A surface made mostly of loops asks a helical binder to do several kinds of chemistry at once: cover exposed nonpolar side chains, offer hydrogen bonds to open backbone, and accommodate charges of both signs. The site considered here belongs to a protein annotated as dinitrogenase iron-molybdenum cofactor, possibly a single domain of it. Its loops carry L11, E16, H17, Y20 and the stretch from N42 to P47, while strands supply E22, K23 and K41 and a helix supplies R70.

Target sequence: MSMKVAIACTLGKVAEHFGYCEKFVIYEIEAGKIKSKEEVKNPGHVPGYLPKFLKEKGVDIVIAGGIGPRAINLLNSFNIKVISRVSGNEKEVIENFLKGELKEMSRSCKE

The starting design is a 63-residue minibinder with two helices: SNLSRREKRELRAEIRELKEVLRMLKRNIRRESSPSNKRRYMEMYRRFRRDLIRFQIELFRSQ

Predicted complex (target, then binder):
């Protein structure tokens, strides 16, 4: 079974704002390995559209620096998990995610 | 113009966030020396500026 992780990115770094990023980098992960990588230009800025767009891409997890409450509500309604307050180079972030070292993700199990 | 109180609150928060993003982009454009990176920031600025105007009109119509 595979899982898709989308990272909101601007110029190779995790974007501070989910809705106002340059593009999404979507990783398909199977058995703890990256199976594929897709880069998709941010398709638009219509309220509510980005969560639906990511749902249609089959995204399971979204990573960004910040995400507004309206977007969080919609993402959650689509069973898309949100990992926020993440910064840094997107390649390093996906590697840390695969290691289980992103703080927000590890809090639910270790605290 | 049929936004709920919650939806109006969320739209106002989105407008505030977008204004902050535009300030950041304007600073990045001014400071960026790479012509290609500068063009990428400018494209983002133009797109988000239009979104701000659209959100402000939506909020105005809901009042």

Every structure and effect described here comes from computational prediction, and binding has not been measured.

At the outset, the binder's first helix sets E10 against the target's R70 and brings E14, L18 and V21 to the target's Y20. On the second helix, N37, R40 and Y41 gather around the target's L11, M44 and F48 occupy the middle, and R47, D51, R54 and F55 follow the target's N42 to P47 loop. Each candidate makes one or more replacements in the incumbent, the best design so far, and is compared with it.

The first candidate, Y41K, is predicted to impair binding. In the starting design, this second-helix tyrosine rests against the target's L11, and with lysine the binder no longer settles into a reliable pose. A flexible, charged side chain is probably a poor substitute for an aromatic ring as cover for leucine. Y41 stays.

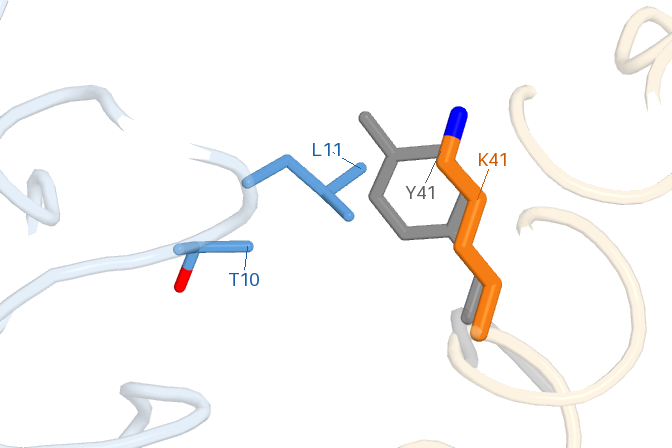
Y41K beside the target's T10 and L11, with the old side chain gray, the new one orange and target residues blue, as in all the close-ups. Throughout, dashed lines are the polar contacts of just the one model drawn; the text counts only contacts that most of the models share.

Together, L18T, R40H and F48G leave predicted binding essentially unchanged. The smaller residues at 18 and 48 all but release the target's Y20, and H40 keeps its packing on the target's L11 and E22 without the salt bridge. The binder shifts, losing several second-helix contacts while its first helix gains others at the target's E16 and H17. These gains may offset the losses, and the incumbent is retained.

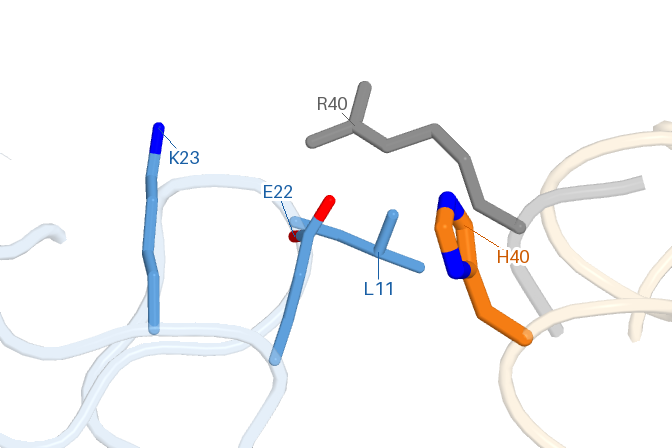
R40H with the target's L11, E22 and K23.

With E14D and R47F, the binder is predicted to bind more tightly. On the first helix, E14 gives up a hydrogen bond to the target's Y20, and the shorter aspartate forms a salt bridge with the target's R70. On the second, arginine's hydrogen bond to the backbone of the target's N42 gives way to phenylalanine packing on the target's P43 and G44. Proline and glycine offer an accessible surface for a flat ring, so either replacement could be responsible. Both enter the incumbent, despite the loss of the salt bridge between binder E43 and target K41.

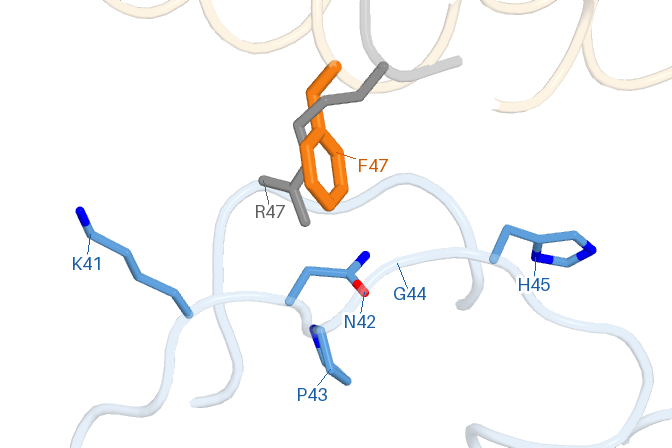
R47F alongside the target's loop segment K41, N42, P43, G44 and H45.

E58M has no appreciable effect on predicted binding. Neither glutamate nor methionine at this position, late in the second helix, makes a persistent contact with the target. Binder V21 loses its packing on the target's H17, apparently at little cost, and the replacement is set aside.

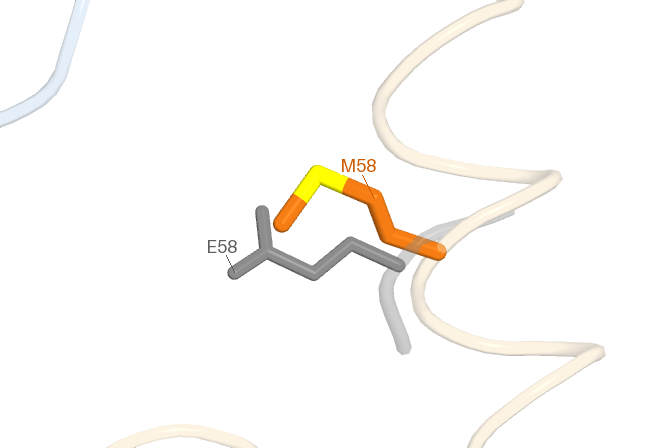
E58M, with no target residue near enough to be drawn.

The combination E10D, M24L and N37L is predicted to destabilize the complex severely. D10 preserves the salt bridge to the target's R70, and L24 only grazes the target's E16, as methionine does. The clearest change is at binder position 37, where leucine largely loses the contact that asparagine makes with the target's L11. Greater hydrophobicity evidently does not guarantee better packing, but so modest a change hardly explains so large a drop. None of the three is adopted.

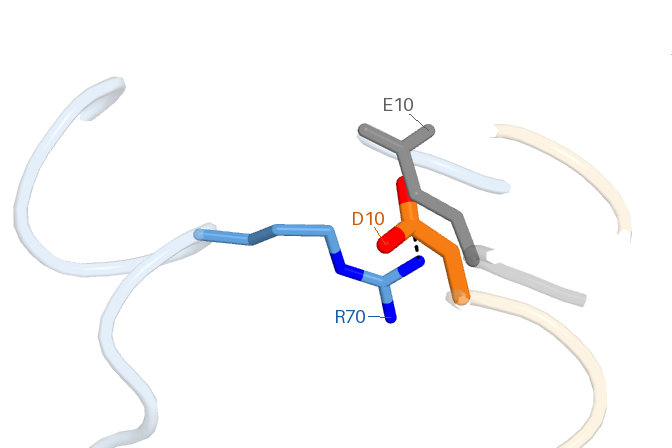
E10D opposite the target's R70.

A candidate carrying D51Q is predicted to bind about as well as the incumbent. Aspartate here only brushes the target's G44 and H45, whereas the longer glutamine packs on G44 and hydrogen-bonds to the backbone of H45. Binder E17 also gains a hydrogen bond to the target's Y20, while V21 loses the target's H17. The added bonds bring no net benefit, perhaps because exposed polar groups are already well served by water. D51 remains.

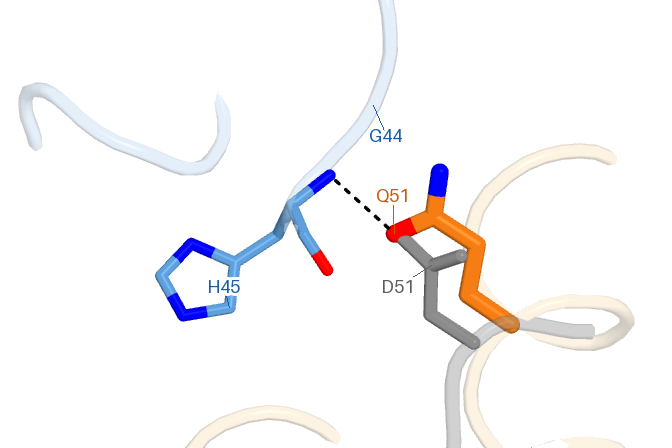
D51Q next to the target's G44 and H45.

Pairing R40Y with F48P also makes little difference to predicted binding. Y40 trades the salt bridge with the target's E22 for a hydrogen bond to its backbone and packs on the target's T10, L11 and E22. P48 still reaches the target's Y20, although proline generally strains a helix. The pose moves, carrying binder E10 from the target's R70 to its P69 and N73. This alternative arrangement does not displace the incumbent.

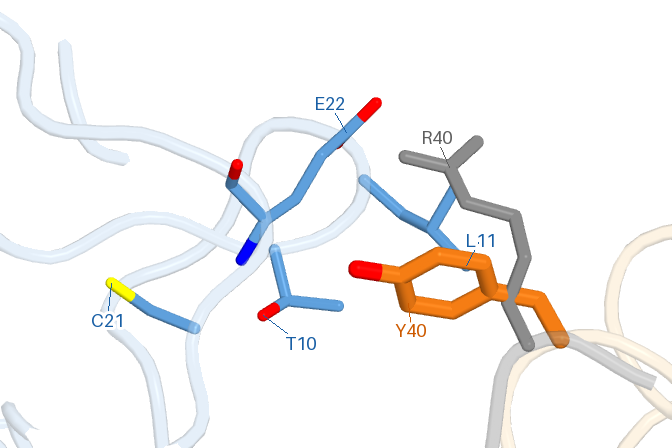
R40Y near the target's T10, L11, C21 and E22, with the old binder superimposed on the new pose.

R40F, made alone, is predicted to impair binding greatly, and no dependable pose emerges. Arginine serves two purposes here, laying its aliphatic portion on the target's L11 and pairing its charge with the target's E22. Phenylalanine can offer only packing. Since histidine and tyrosine are tolerated, the position may need a polar group more than a charge, though both come with other replacements and a shifted pose. R40 is kept.

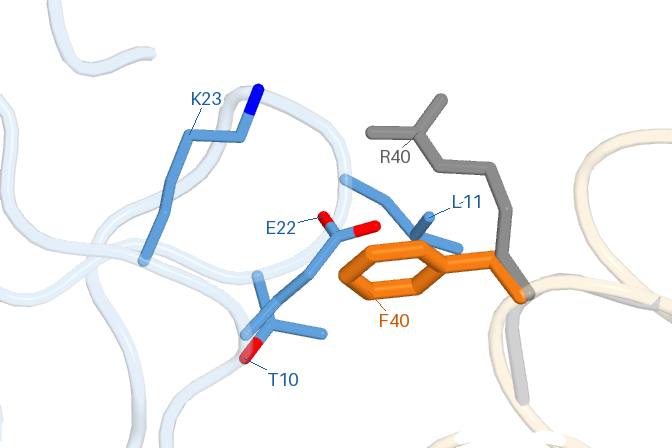
R40F placed on the earlier design's pose, with the target's T10, L11, E22 and K23.

The candidate with E17L, Y41H and F48H is predicted to bind far more weakly. In the incumbent, E17 and F48 flank the target's Y20 from opposite helices, and Y41 covers the target's L11. With all three altered, the binder's placement becomes uncertain. The loss of Y41 is a plausible contributor, given the result with lysine, but the effects cannot be separated. The incumbent stands.

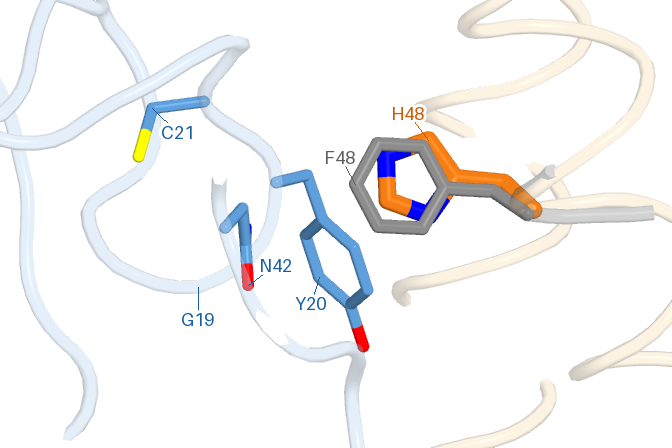
F48H overlaid on the earlier design's pose, among the target's G19, Y20, C21 and N42.

Introducing E10K, E17L and R40S is predicted to destabilize the complex sharply, again leaving no trustworthy pose. Lysine would put a positive charge where glutamate pairs with the target's R70, and serine is probably too short to span the target's L11 and E22. Leucine also replaces a glutamate that lies against the target's Y20. Any of these could do harm, and all are discarded.

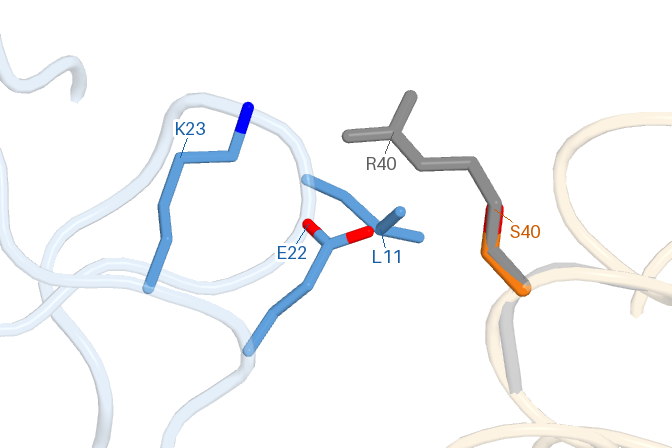
R40S set on the earlier design's pose, facing the target's L11, E22 and K23.

E10H is predicted to be roughly neutral for binding. Histidine still packs on the target's R70 and substitutes a hydrogen bond for the salt bridge, while binder R54 regains a hydrogen bond to the backbone of the target's H45. A negative charge at position 10 therefore seems dispensable, possibly because D14 also pairs with that arginine. The incumbent is unchanged.

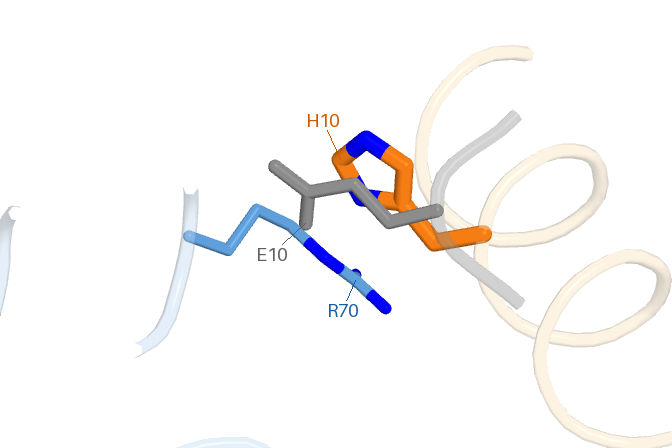
E10H beside the target's R70.

The single replacement M24E is predicted to improve binding. Methionine at this first-helix position scarcely reaches the target's E16, whereas glutamate hydrogen-bonds to the target's H17. It also brings a negative charge close to E16, but the bond to histidine appears to outweigh that repulsion. Binder R54 bonds to the backbone of the target's H45 too, although the same gain accompanies E10H without benefit. This candidate becomes the incumbent.

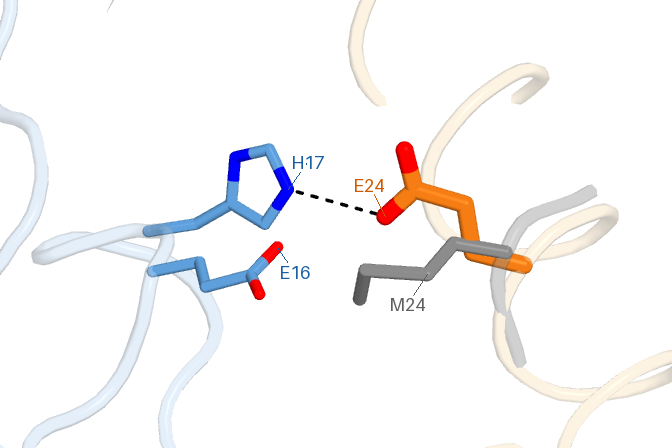
M24E with the target's E16 and H17.

Combining L18D, R54H and F55M is predicted to impair binding heavily, and the complex has no well-defined pose. The incumbent packs L18 on the target's Y20, bonds R54 to the backbone of the target's H45, and lays F55 on that histidine and the target's P47. A carboxylate against the tyrosine ring is probably unfavorable, and the other replacements remove reach and aromatic surface. Their separate costs are unknown, and none is carried forward.

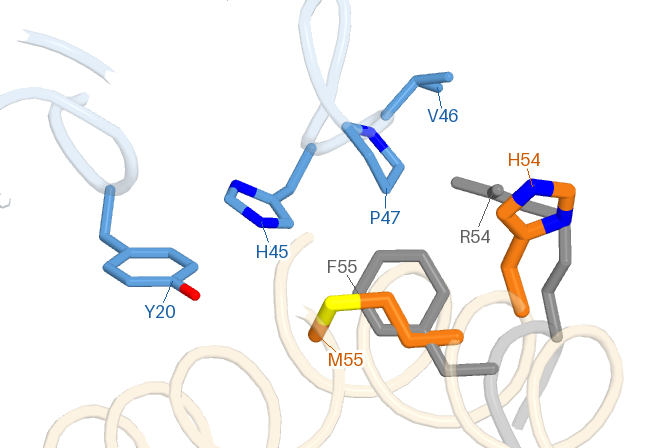
F55M and R54H with the target's Y20, H45, V46 and P47.

Under R54M, the predicted stability of the complex holds steady. Methionine cannot make arginine's hydrogen bond to the backbone of the target's H45 and only skims the target's V46, while binder F48 picks up packing on the target's C21. That hydrogen bond thus appears expendable, but with no advantage to methionine, R54 stays.

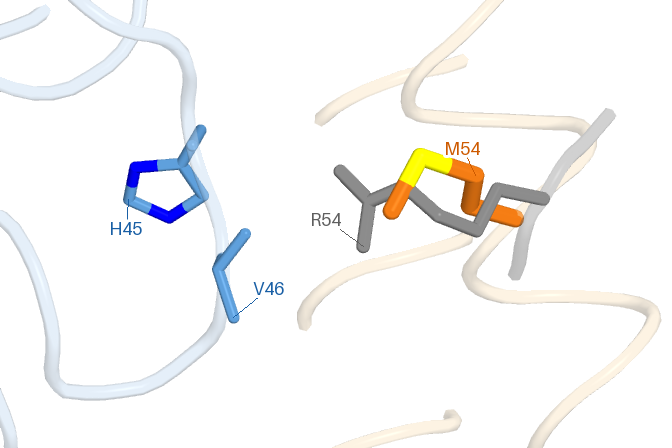
R54M near the target's H45 and V46.

E10D with F55Y is predicted to bind neither more tightly nor more weakly. Aspartate maintains the packing and salt bridge at the target's R70. Tyrosine retains the ring contacts with the target's H45 and P47 and adds a hydrogen bond to the H45 backbone. Both are conservative replacements, and neither is taken up here. The tolerance of E10D suggests that the earlier drop owes more to M24L, N37L or their combination.

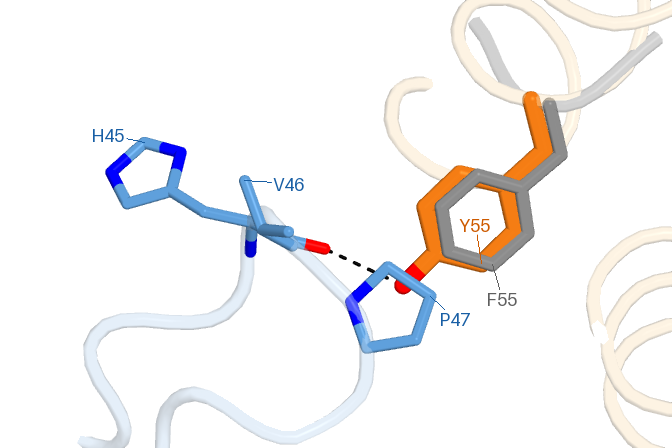
F55Y against the target's H45, V46 and P47.

The set E10D, R31T and E58M is predicted to stabilize the complex. D10 engages the target's R70 just as glutamate does, and positions 31 and 58 have no lasting target contact before or after. The one new interaction is a hydrogen bond from binder E17 to the target's H17, so the contacts explain little. E10D and E58M have each appeared in neutral candidates, but R31T is never tested alone and cannot be given the credit. All three pass into the incumbent.

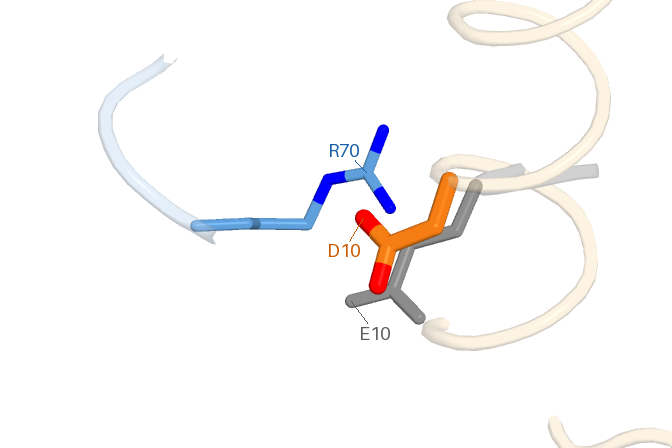
E10D and the target's R70.

For K38R, D51Q and F55Y, the prediction is no real change in binding. Binder position 38 stays clear of the target. In this incumbent D51 hydrogen-bonds to the backbone of the target's H45, and glutamine loses that bond while Y55 forms one and packs on the target's V46 and P47. Binder E17 also loses its bond to the target's H17. The exchanges seem to balance, and the incumbent is retained.

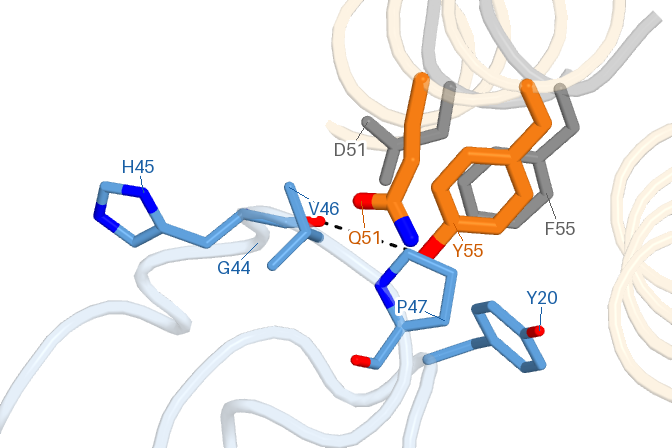
F55Y and D51Q with the target's Y20, G44, H45, V46 and P47.

F60A leaves predicted binding much as it is. Near the end of the second helix, neither the large ring nor the methyl group holds a contact with the target, which is consistent with the lack of effect. F60 is kept.

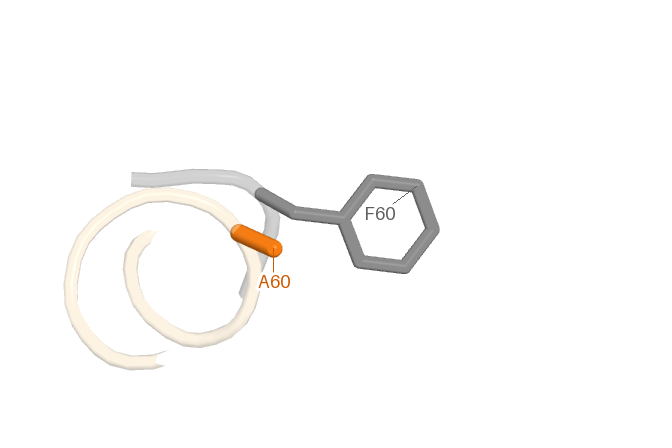
F60A, which has no target residue close enough to show.

With E24D, F48M and D51N, the binder is predicted to bind much more weakly and has no reliable pose. Aspartate may be too short to reach the target's H17 as glutamate does. Methionine removes a ring from the target's Y20, and asparagine alters the partner of the target's H45 backbone. Positions 48 and 51 tolerate other replacements, which casts some suspicion on E24D, but the candidate does not isolate it. The incumbent stands.

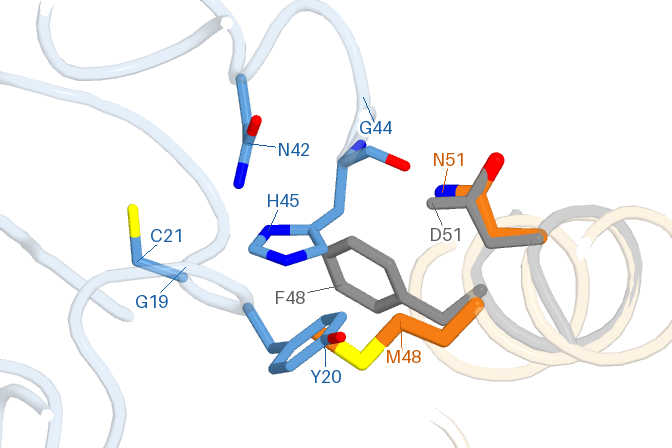
F48M and D51N laid onto the earlier design's pose, with the target's G19, Y20, C21, N42, G44 and H45.

The best design overall carries E10D, E14D, M24E, R31T, R47F and E58M. It is predicted to bind far more tightly than the starting design, and its interface is modelled with confidence.

Final sequence: SNLSRREKRDLRADIRELKEVLRELKRNIRTESSPSNKRRYMEMYRFFRRDLIRFQIMLFRSQ

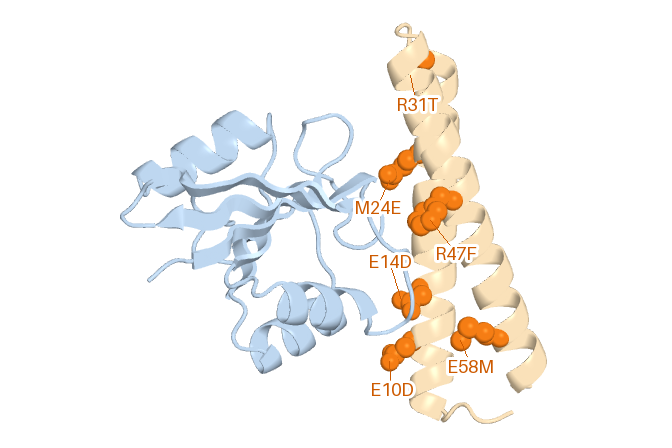
The final complex, with the target pale blue, the binder pale orange and the side chains that differ from the start shown as orange spheres.

On the binder's first helix, the predictions favor acidic side chains at 10 and 14 facing the target's R70, although histidine also serves at 10. They favor glutamate at 24, which joins E17 in hydrogen-bonding to the target's H17. Between these polar sites, the best design covers the target's Y20 with E17, L18, V21 and the second helix's F48.

On the second helix, the predictions favor tyrosine at 41 on the target's L11, with N37 and M44 alongside, and a side chain at 40 that can both pack and make a polar contact with the target's E22. Phenylalanine at 47, introduced together with D14, appears to suit the target's P43 and G44, and either phenylalanine or tyrosine at 55 suits its H45 and P47. Extra hydrogen bonds to that loop's backbone offer little predicted gain.

The replacements most clearly disfavored are lysine at 41 and phenylalanine at 40, each predicted to impair binding on its own. Lysine at 10, leucine at 17 or 37, and aspartate at 18 or 24 also warrant caution, though the evidence against them comes only from combinations.